The target was a Fis family transcriptional regulator from Chloroflexineae, possibly a single domain of the full protein, and the binder was a nanobody of 125 residues.

Target sequence: MPVTLAEVQQLAEQLTPAEQAQLIAHLARRLAETTLIEFPPIPGYSTEDVRSLAREALAVKLYAQGSVSAGWAAQTLGISRRAFLDLLGAYRVPEFDDQIDVAAEARHE

Starting nanobody: QVQLVESGGGSVQAGGSLRLSCAASGRTDSLYAMAWFRQAPGKERENVAVISLGSGSTYYAESVKGRFTISRDNAKNTVYLQMNSLKPEDTAVYYCAAALSFLGIRGRAEYYNYWGQGTQVTVSS

Predicted starting complex, target first:
Amino acid sequence: MPVTLAEVQQLAEQLTPAEQAQLIAHLARRLAETTLIEFPPIPGYSTEDVRSLAREALAVKLYAQGSVSAGWAAQTLGISRRAFLDLLGAYRVPEFDDQIDVAAEARHE
Amino acid sequence: QVQLVESGGGSVQAGGSLRLSCAASGRTDSLYAMAWFRQAPGKERENVAVISLGSGSTYYAESVKGRFTISRDNAKNTVYLQMNSLKPEDTAVYYCAAALSFLGIRGRAEYYNYWGQGTQVTVSS
């Protein structure tokens, strides 16, 4: 079973104030070495799925623009390099109708 | 690399129930989502339900909410579609599909990498 935030909070409350300060400093150092992104809840989607989608989309974008290797992206996502390359097809699917911006279309015709 | 085999299709009277199964084999460890789609004669293929293999979250087309349940067997690479309160408009070929990308949660067929051959479901009046 994964550890929950509530369980960690209960254990942390049993530490001495000095130990609590040490834990805070340790976590702050680790967060300073981590990129955090806040995003509002999306209706109809679990938070876990949104996080996973965001991680995947970022890794794909960085790979597509040449900032990271396929190996780095795959390792970051916890999948094989082949699986990462195979999933890229989903990111080539058009997301918008060809009736995209009628105002912009009118200005350029 | 991934093979999907559906089973459980058949004919049933309106109001009845059927349970479809989809067994996945091959390199299934990188799959993120599995889904059921259906295609009635003369209609476009549509998503019915999606299950995230990571979180276990489920998503349903509005037309089947409350009647259909997608689930997975943790011990096997098998996904099920329990169909209750069946209606004649549920008559279709049902396809199991699997996606490597989290984009598959959106239930668009274009995001799905692997497809089964389909199983016929017929609901009589």

The site was largely helical. One side ran from the loop at Y45 and S46 through E48, D49, S52, L53 and E56, and the other from L77 through D86, L87, A90 and Y91. Residues are numbered sequentially along each chain, without an antibody numbering scheme. All structures, and all verdicts on whether binding rose, fell or held steady, came from computation rather than measurement. Each round mutated the template, the best design so far, and was compared with it.

## Round 1: L103G

In the binder's CDR3, L103 packed against target residues L53, A90 and Y91. Replacing it with glycine gave a poorer predicted binder, and the template was kept. The variant could not be placed reliably on the target. Removing the side chain probably left a hydrophobic patch uncovered and made the loop more flexible.

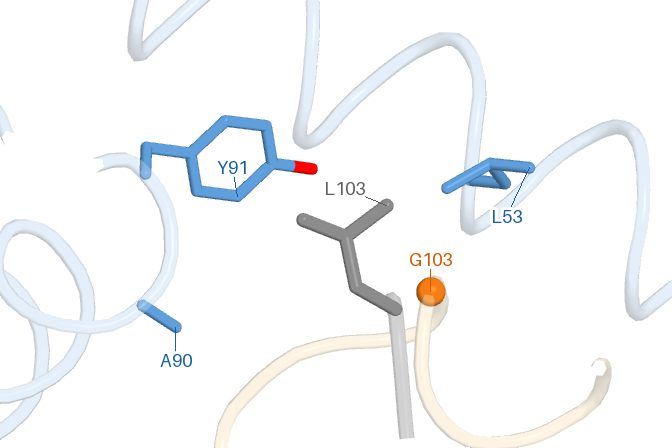
L103G beside target L53, A90 and Y91, with the old side chain in gray, the new residue in orange and the target's residues in blue. The close-ups each come from a single predicted structure, whose polar contacts are dashed; some don't hold up in repeat predictions, and the text doesn't count them.

## Round 2: L100V and R108D

Both mutations lay in CDR3, where L100 rested on target D86 and L87, and R108 hydrogen-bonded to the backbone of target P94. The pair was predicted to be tolerated but was not adopted. V100 reached only L87, and D108 found no lasting partner. The binder lost contacts with target V93 and E95 while CDR1 gained others at I79, R82 and A83, changes that may have offset each other.

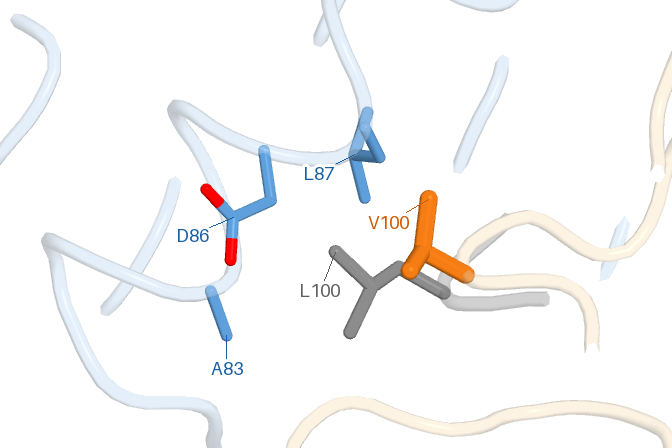
L100V with target A83, D86 and L87.

## Round 3: S30D and L100R

S30 of CDR1 grazed target I79, S80 and A83, while L100 lay against D86 and L87. Predicted affinity increased, and the double mutant became the template. D30 packed on A83, and R100 formed a salt bridge with D86, although the binder's R106 and R108 lost their bonds to target E95 and P94. Arginine plausibly suited an acidic neighbor better than leucine had, but neither mutation was tested alone.

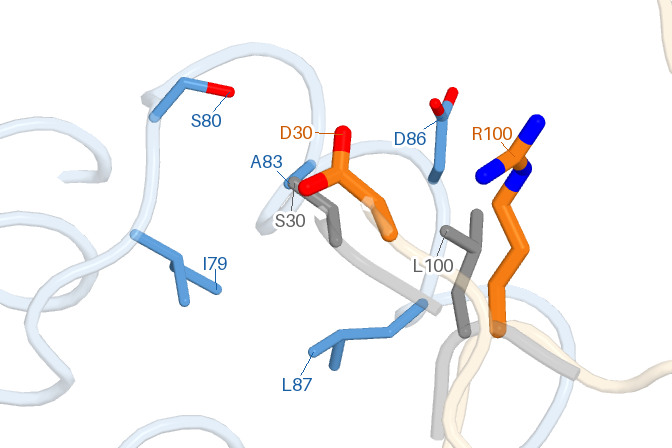
L100R and S30D with target I79, S80, A83, D86 and L87.

## Round 4: R27H and S57P

R27 of CDR1 formed a salt bridge with target D86 while sitting near the like charge of R82. S57 of CDR2 hydrogen-bonded to target S46. The result was a large predicted loss, with no dependable binding geometry, and both mutations were dropped. Histidine is shorter than arginine and mostly neutral, while proline lacks a hydroxyl and constrains the backbone, so either could have been responsible.

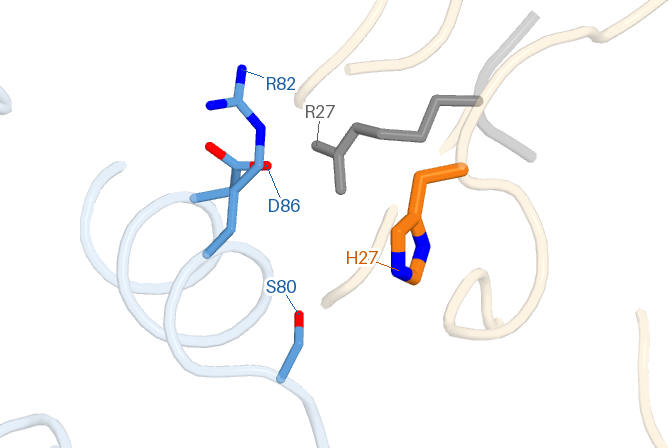
R27H with target S80, R82 and D86.

## Round 5: F102L and Y111A

In CDR3, F102 lay across target S52, L53 and E56, with a backbone hydrogen bond to E56, and Y111 rested on target A90. Shrinking both was predicted to be severely damaging, so the template stood. No convincing complex emerged. Lost packing surface was a likely cause, though the share of each aromatic ring remained unknown.

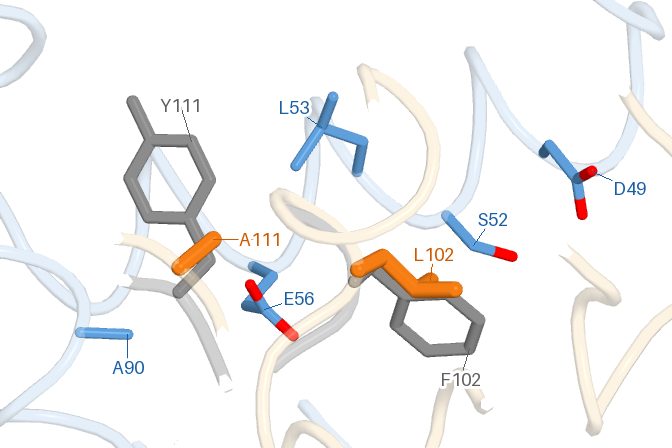
F102L and Y111A with target D49, S52, L53, E56 and A90.

## Round 6: S52H and N113Y

The binder's S52, in CDR2, hydrogen-bonded to target D49, and N113 of CDR3 only brushed target D86. This variant was a much poorer predicted binder and was set aside. Its position on the target was uncertain. Histidine may have been too bulky to reproduce the serine's bond, or tyrosine may have crowded the region around D86.

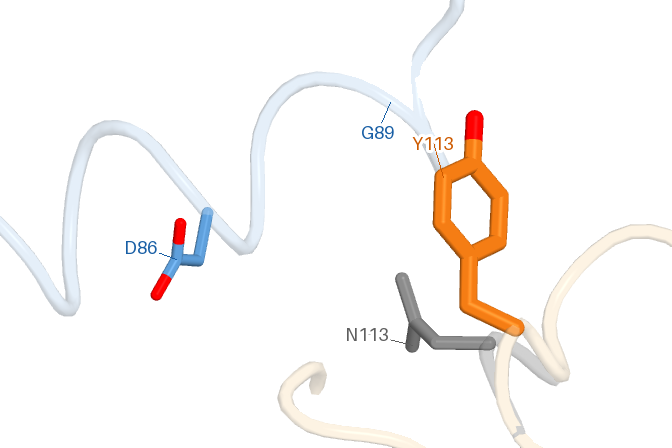
N113Y, with the variant laid onto the template's pose, near target D86 and G89.

## Round 7: S57T and Y59E

In CDR2, S57 bonded to target S46, while Y59 packed on Y45 and hydrogen-bonded to D49 and the S46 backbone. Predicted affinity decreased sharply, and neither mutation was kept. The complex could not be modelled with confidence. Glutamate would have removed a ring and brought negative charge near D49, making it the likelier cause, although threonine could not be cleared.

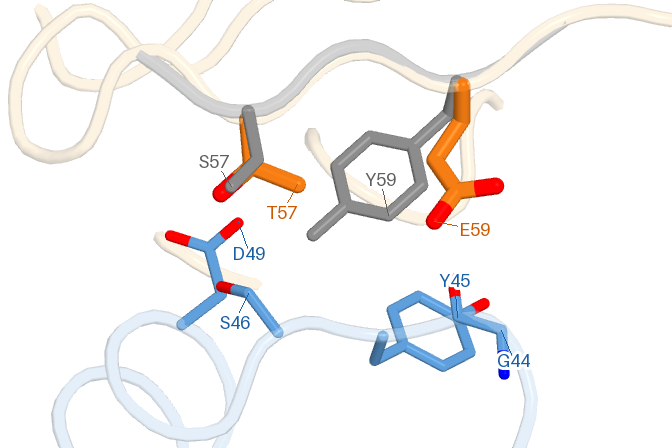
Y59E and S57T, with the variant laid onto the template's pose, near target G44, Y45, S46 and D49.

## Round 8: Y111W

The binder's Y111 had target A90 as its packing partner. Tryptophan in its place brought a predicted loss and was discarded. With no reliable model of the complex, the reason stayed unclear, but the larger ring may not have fitted beside A90.

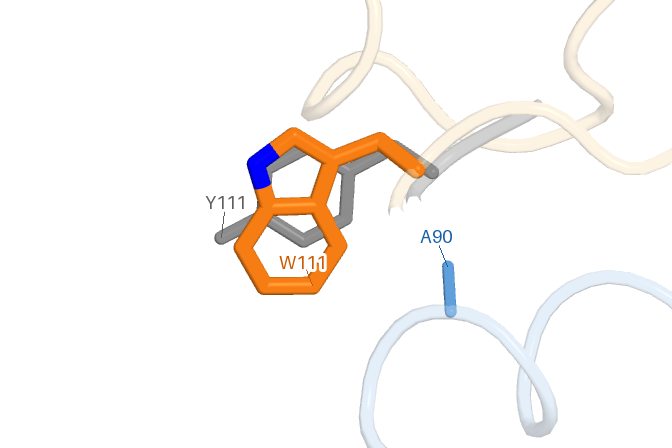
Y111W with target A90.

## Round 9: R106Y and Y111N

R106 of CDR3 now made only glancing contact with target Y45, and Y111 still sat on A90. Predicted affinity was essentially unchanged, as was the template. Y106 packed against target Y45 and L53, whereas N111 scarcely reached A90. Added packing at one position may have balanced its loss at the other.

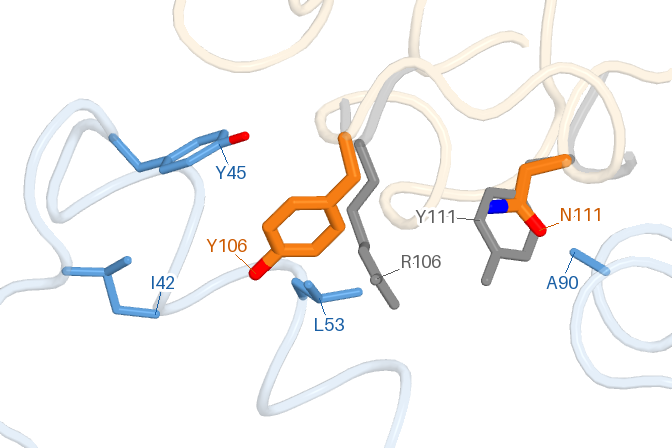
R106Y and Y111N with target I42, Y45, L53 and A90.

## Round 10: R106F

The same arginine, at the edge of target Y45, was changed alone to phenylalanine. The mutation was predicted to be advantageous and entered the template. F106 packed on Y45 and L53, and the binder's N113 gained a hydrogen bond to the D86 backbone. A ring probably suited this hydrophobic surface better than a charged chain. Tyrosine had made the same packing contacts, so its benefit may have been masked by Y111N or canceled by its hydroxyl.

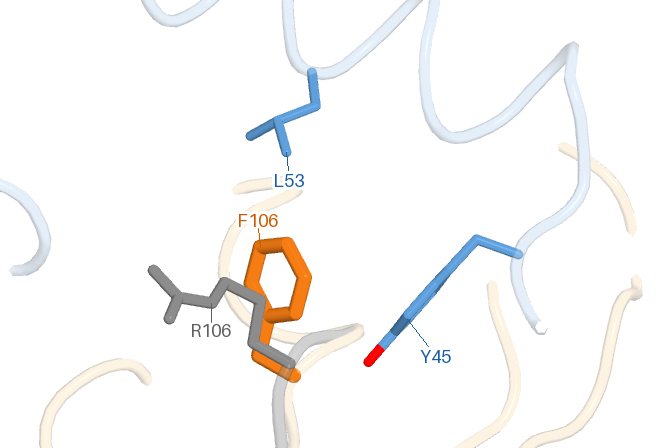
R106F with target Y45 and L53.

## Round 11: S55T

S55 of CDR2 lay against target E48 and hydrogen-bonded to D49. Threonine gave a comparable predicted binder and was not carried forward. T55 kept both contacts and added packing on D49, while the binder's S57 lost its bond to S46. Retaining a small side chain with a hydroxyl probably preserved the fit.

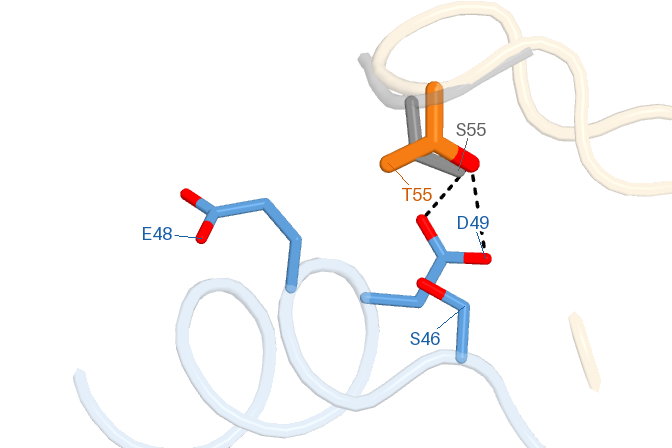
S55T with target S46, E48 and D49.

## Round 12: S101Y

S101 of CDR3 donated a hydrogen bond to target E56. Tyrosine here caused a heavy predicted loss and was rejected. No trustworthy arrangement of the two proteins was found. Tyrosine also carries a hydroxyl, but much farther from the backbone, and its ring probably had no room in this closely packed stretch.

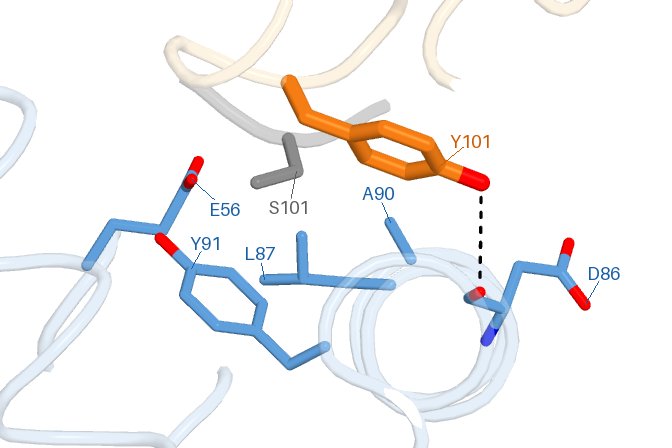
S101Y with target E56, D86, L87, A90 and Y91.

## Round 13: S55R

The binder's S55, touching target E48 and bonded to D49, was next replaced by arginine. Predicted affinity decreased steeply, and the serine stayed. The variant had no well-defined placement. Despite the acidic neighbors, a positive charge apparently could not substitute for a short hydroxyl side chain, perhaps because arginine was too long.

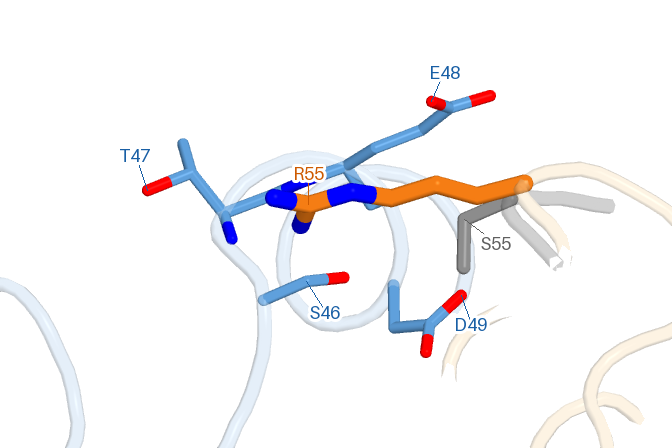
S55R, with the variant laid onto the template's pose, near target S46, T47, E48 and D49.

## Round 14: Y32R and Y111H

Y32 of CDR1 packed on target I79, and Y111 on A90. Together the mutations yielded a better predicted binder, which became the template. R32 only skimmed target E56, L77 and I79, while H111 maintained the packing on A90. These contacts did not explain the gain. Attraction between R32 and E56, or a better fit of the smaller ring, may have contributed.

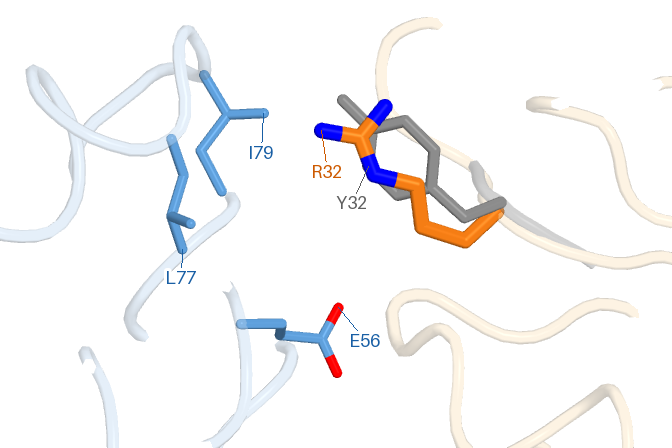
Y32R with target E56, L77 and I79.

## Round 15: L103E

The binder's L103 still covered target L53, A90 and Y91. Glutamate was predicted to be damaging and was not retained. E103 touched only Y91, and the binder's D30 and R100 also lost contacts. A carboxylate was probably costly to bury on this hydrophobic patch.

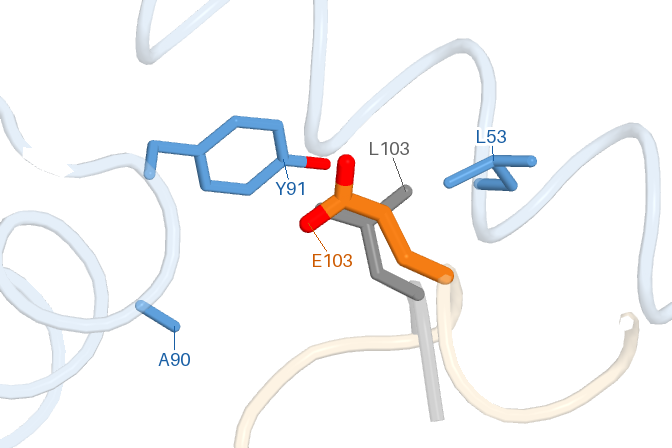
L103E with target L53, A90 and Y91.

## Round 16: L103N

Asparagine, uncharged and similar in size, then replaced the leucine that lay on target L53, A90 and Y91. The outcome was a predicted loss, leaving the template intact. N103 packed on Y91 and hydrogen-bonded to it but no longer reached L53 or A90, and the binder's D30 and S57 lost contacts. Taken with glycine and glutamate, this suggested that the position needed nonpolar bulk, which a new hydrogen bond could not replace.

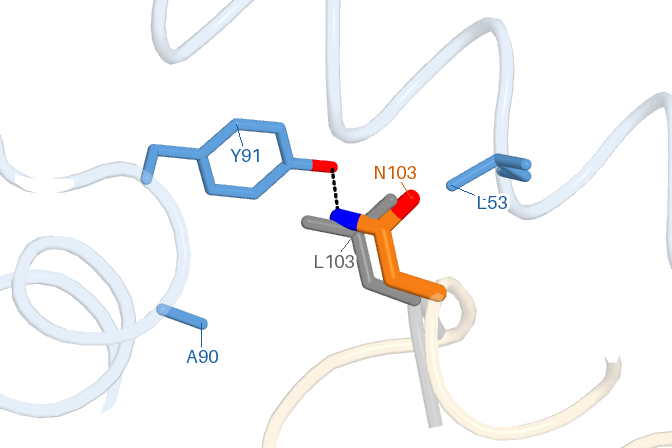
L103N with target L53, A90 and Y91.

## Round 17: G54S

G54 of CDR2 lay just within reach of target E48. Serine was predicted to be tolerated, without displacing the template. S54 made only faint contact with target E48 and S52, consistent with a peripheral position.

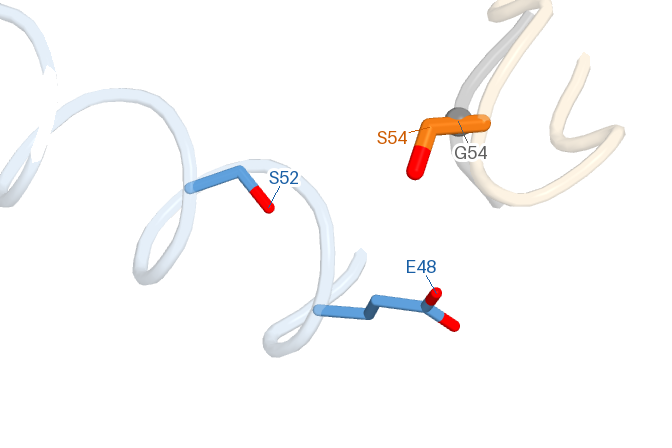
G54S with target E48 and S52.

## What the target favored

The best design came from round 14 and carried S30D, Y32R, L100R, R106F and Y111H. It was a far better predicted binder than the starting nanobody, with an interface modelled at moderate confidence.

Final nanobody: QVQLVESGGGSVQAGGSLRLSCAASGRTDDLRAMAWFRQAPGKERENVAVISLGSGSTYYAESVKGRFTISRDNAKNTVYLQMNSLKPEDTAVYYCAAARSFLGIFGRAEHYNYWGQGTQVTVSS

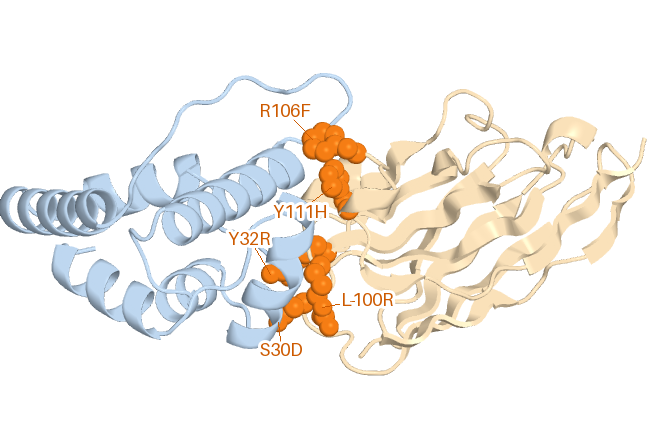
The final complex, with the target in pale blue, the binder in pale orange and the side chains that differ from the start as orange spheres.

The predictions favored nonpolar CDR3 side chains around target L53: leucine at 103, which also reached A90 and Y91, and phenylalanine at 106, which also covered Y45. The binder's F102 and I105 completed this packing, though neither was tested alone.

Around that core, the predictions favored small hydroxyl side chains facing target acids: serine at 101 for E56, and serine or threonine at 55 for D49. The binder's S52, S57 and Y59 extended the hydrogen bonding to D49 and S46, and R27 and R100 formed salt bridges with D86. Support for these five residues, and for D30, R32 and H111, came from paired mutations and modelled contacts.

The changes to avoid, by the same predictions, were glycine or polar residues at 103, tryptophan at 111, and bulky replacements for the serines at 55 and 101, even when the new charge appeared complementary.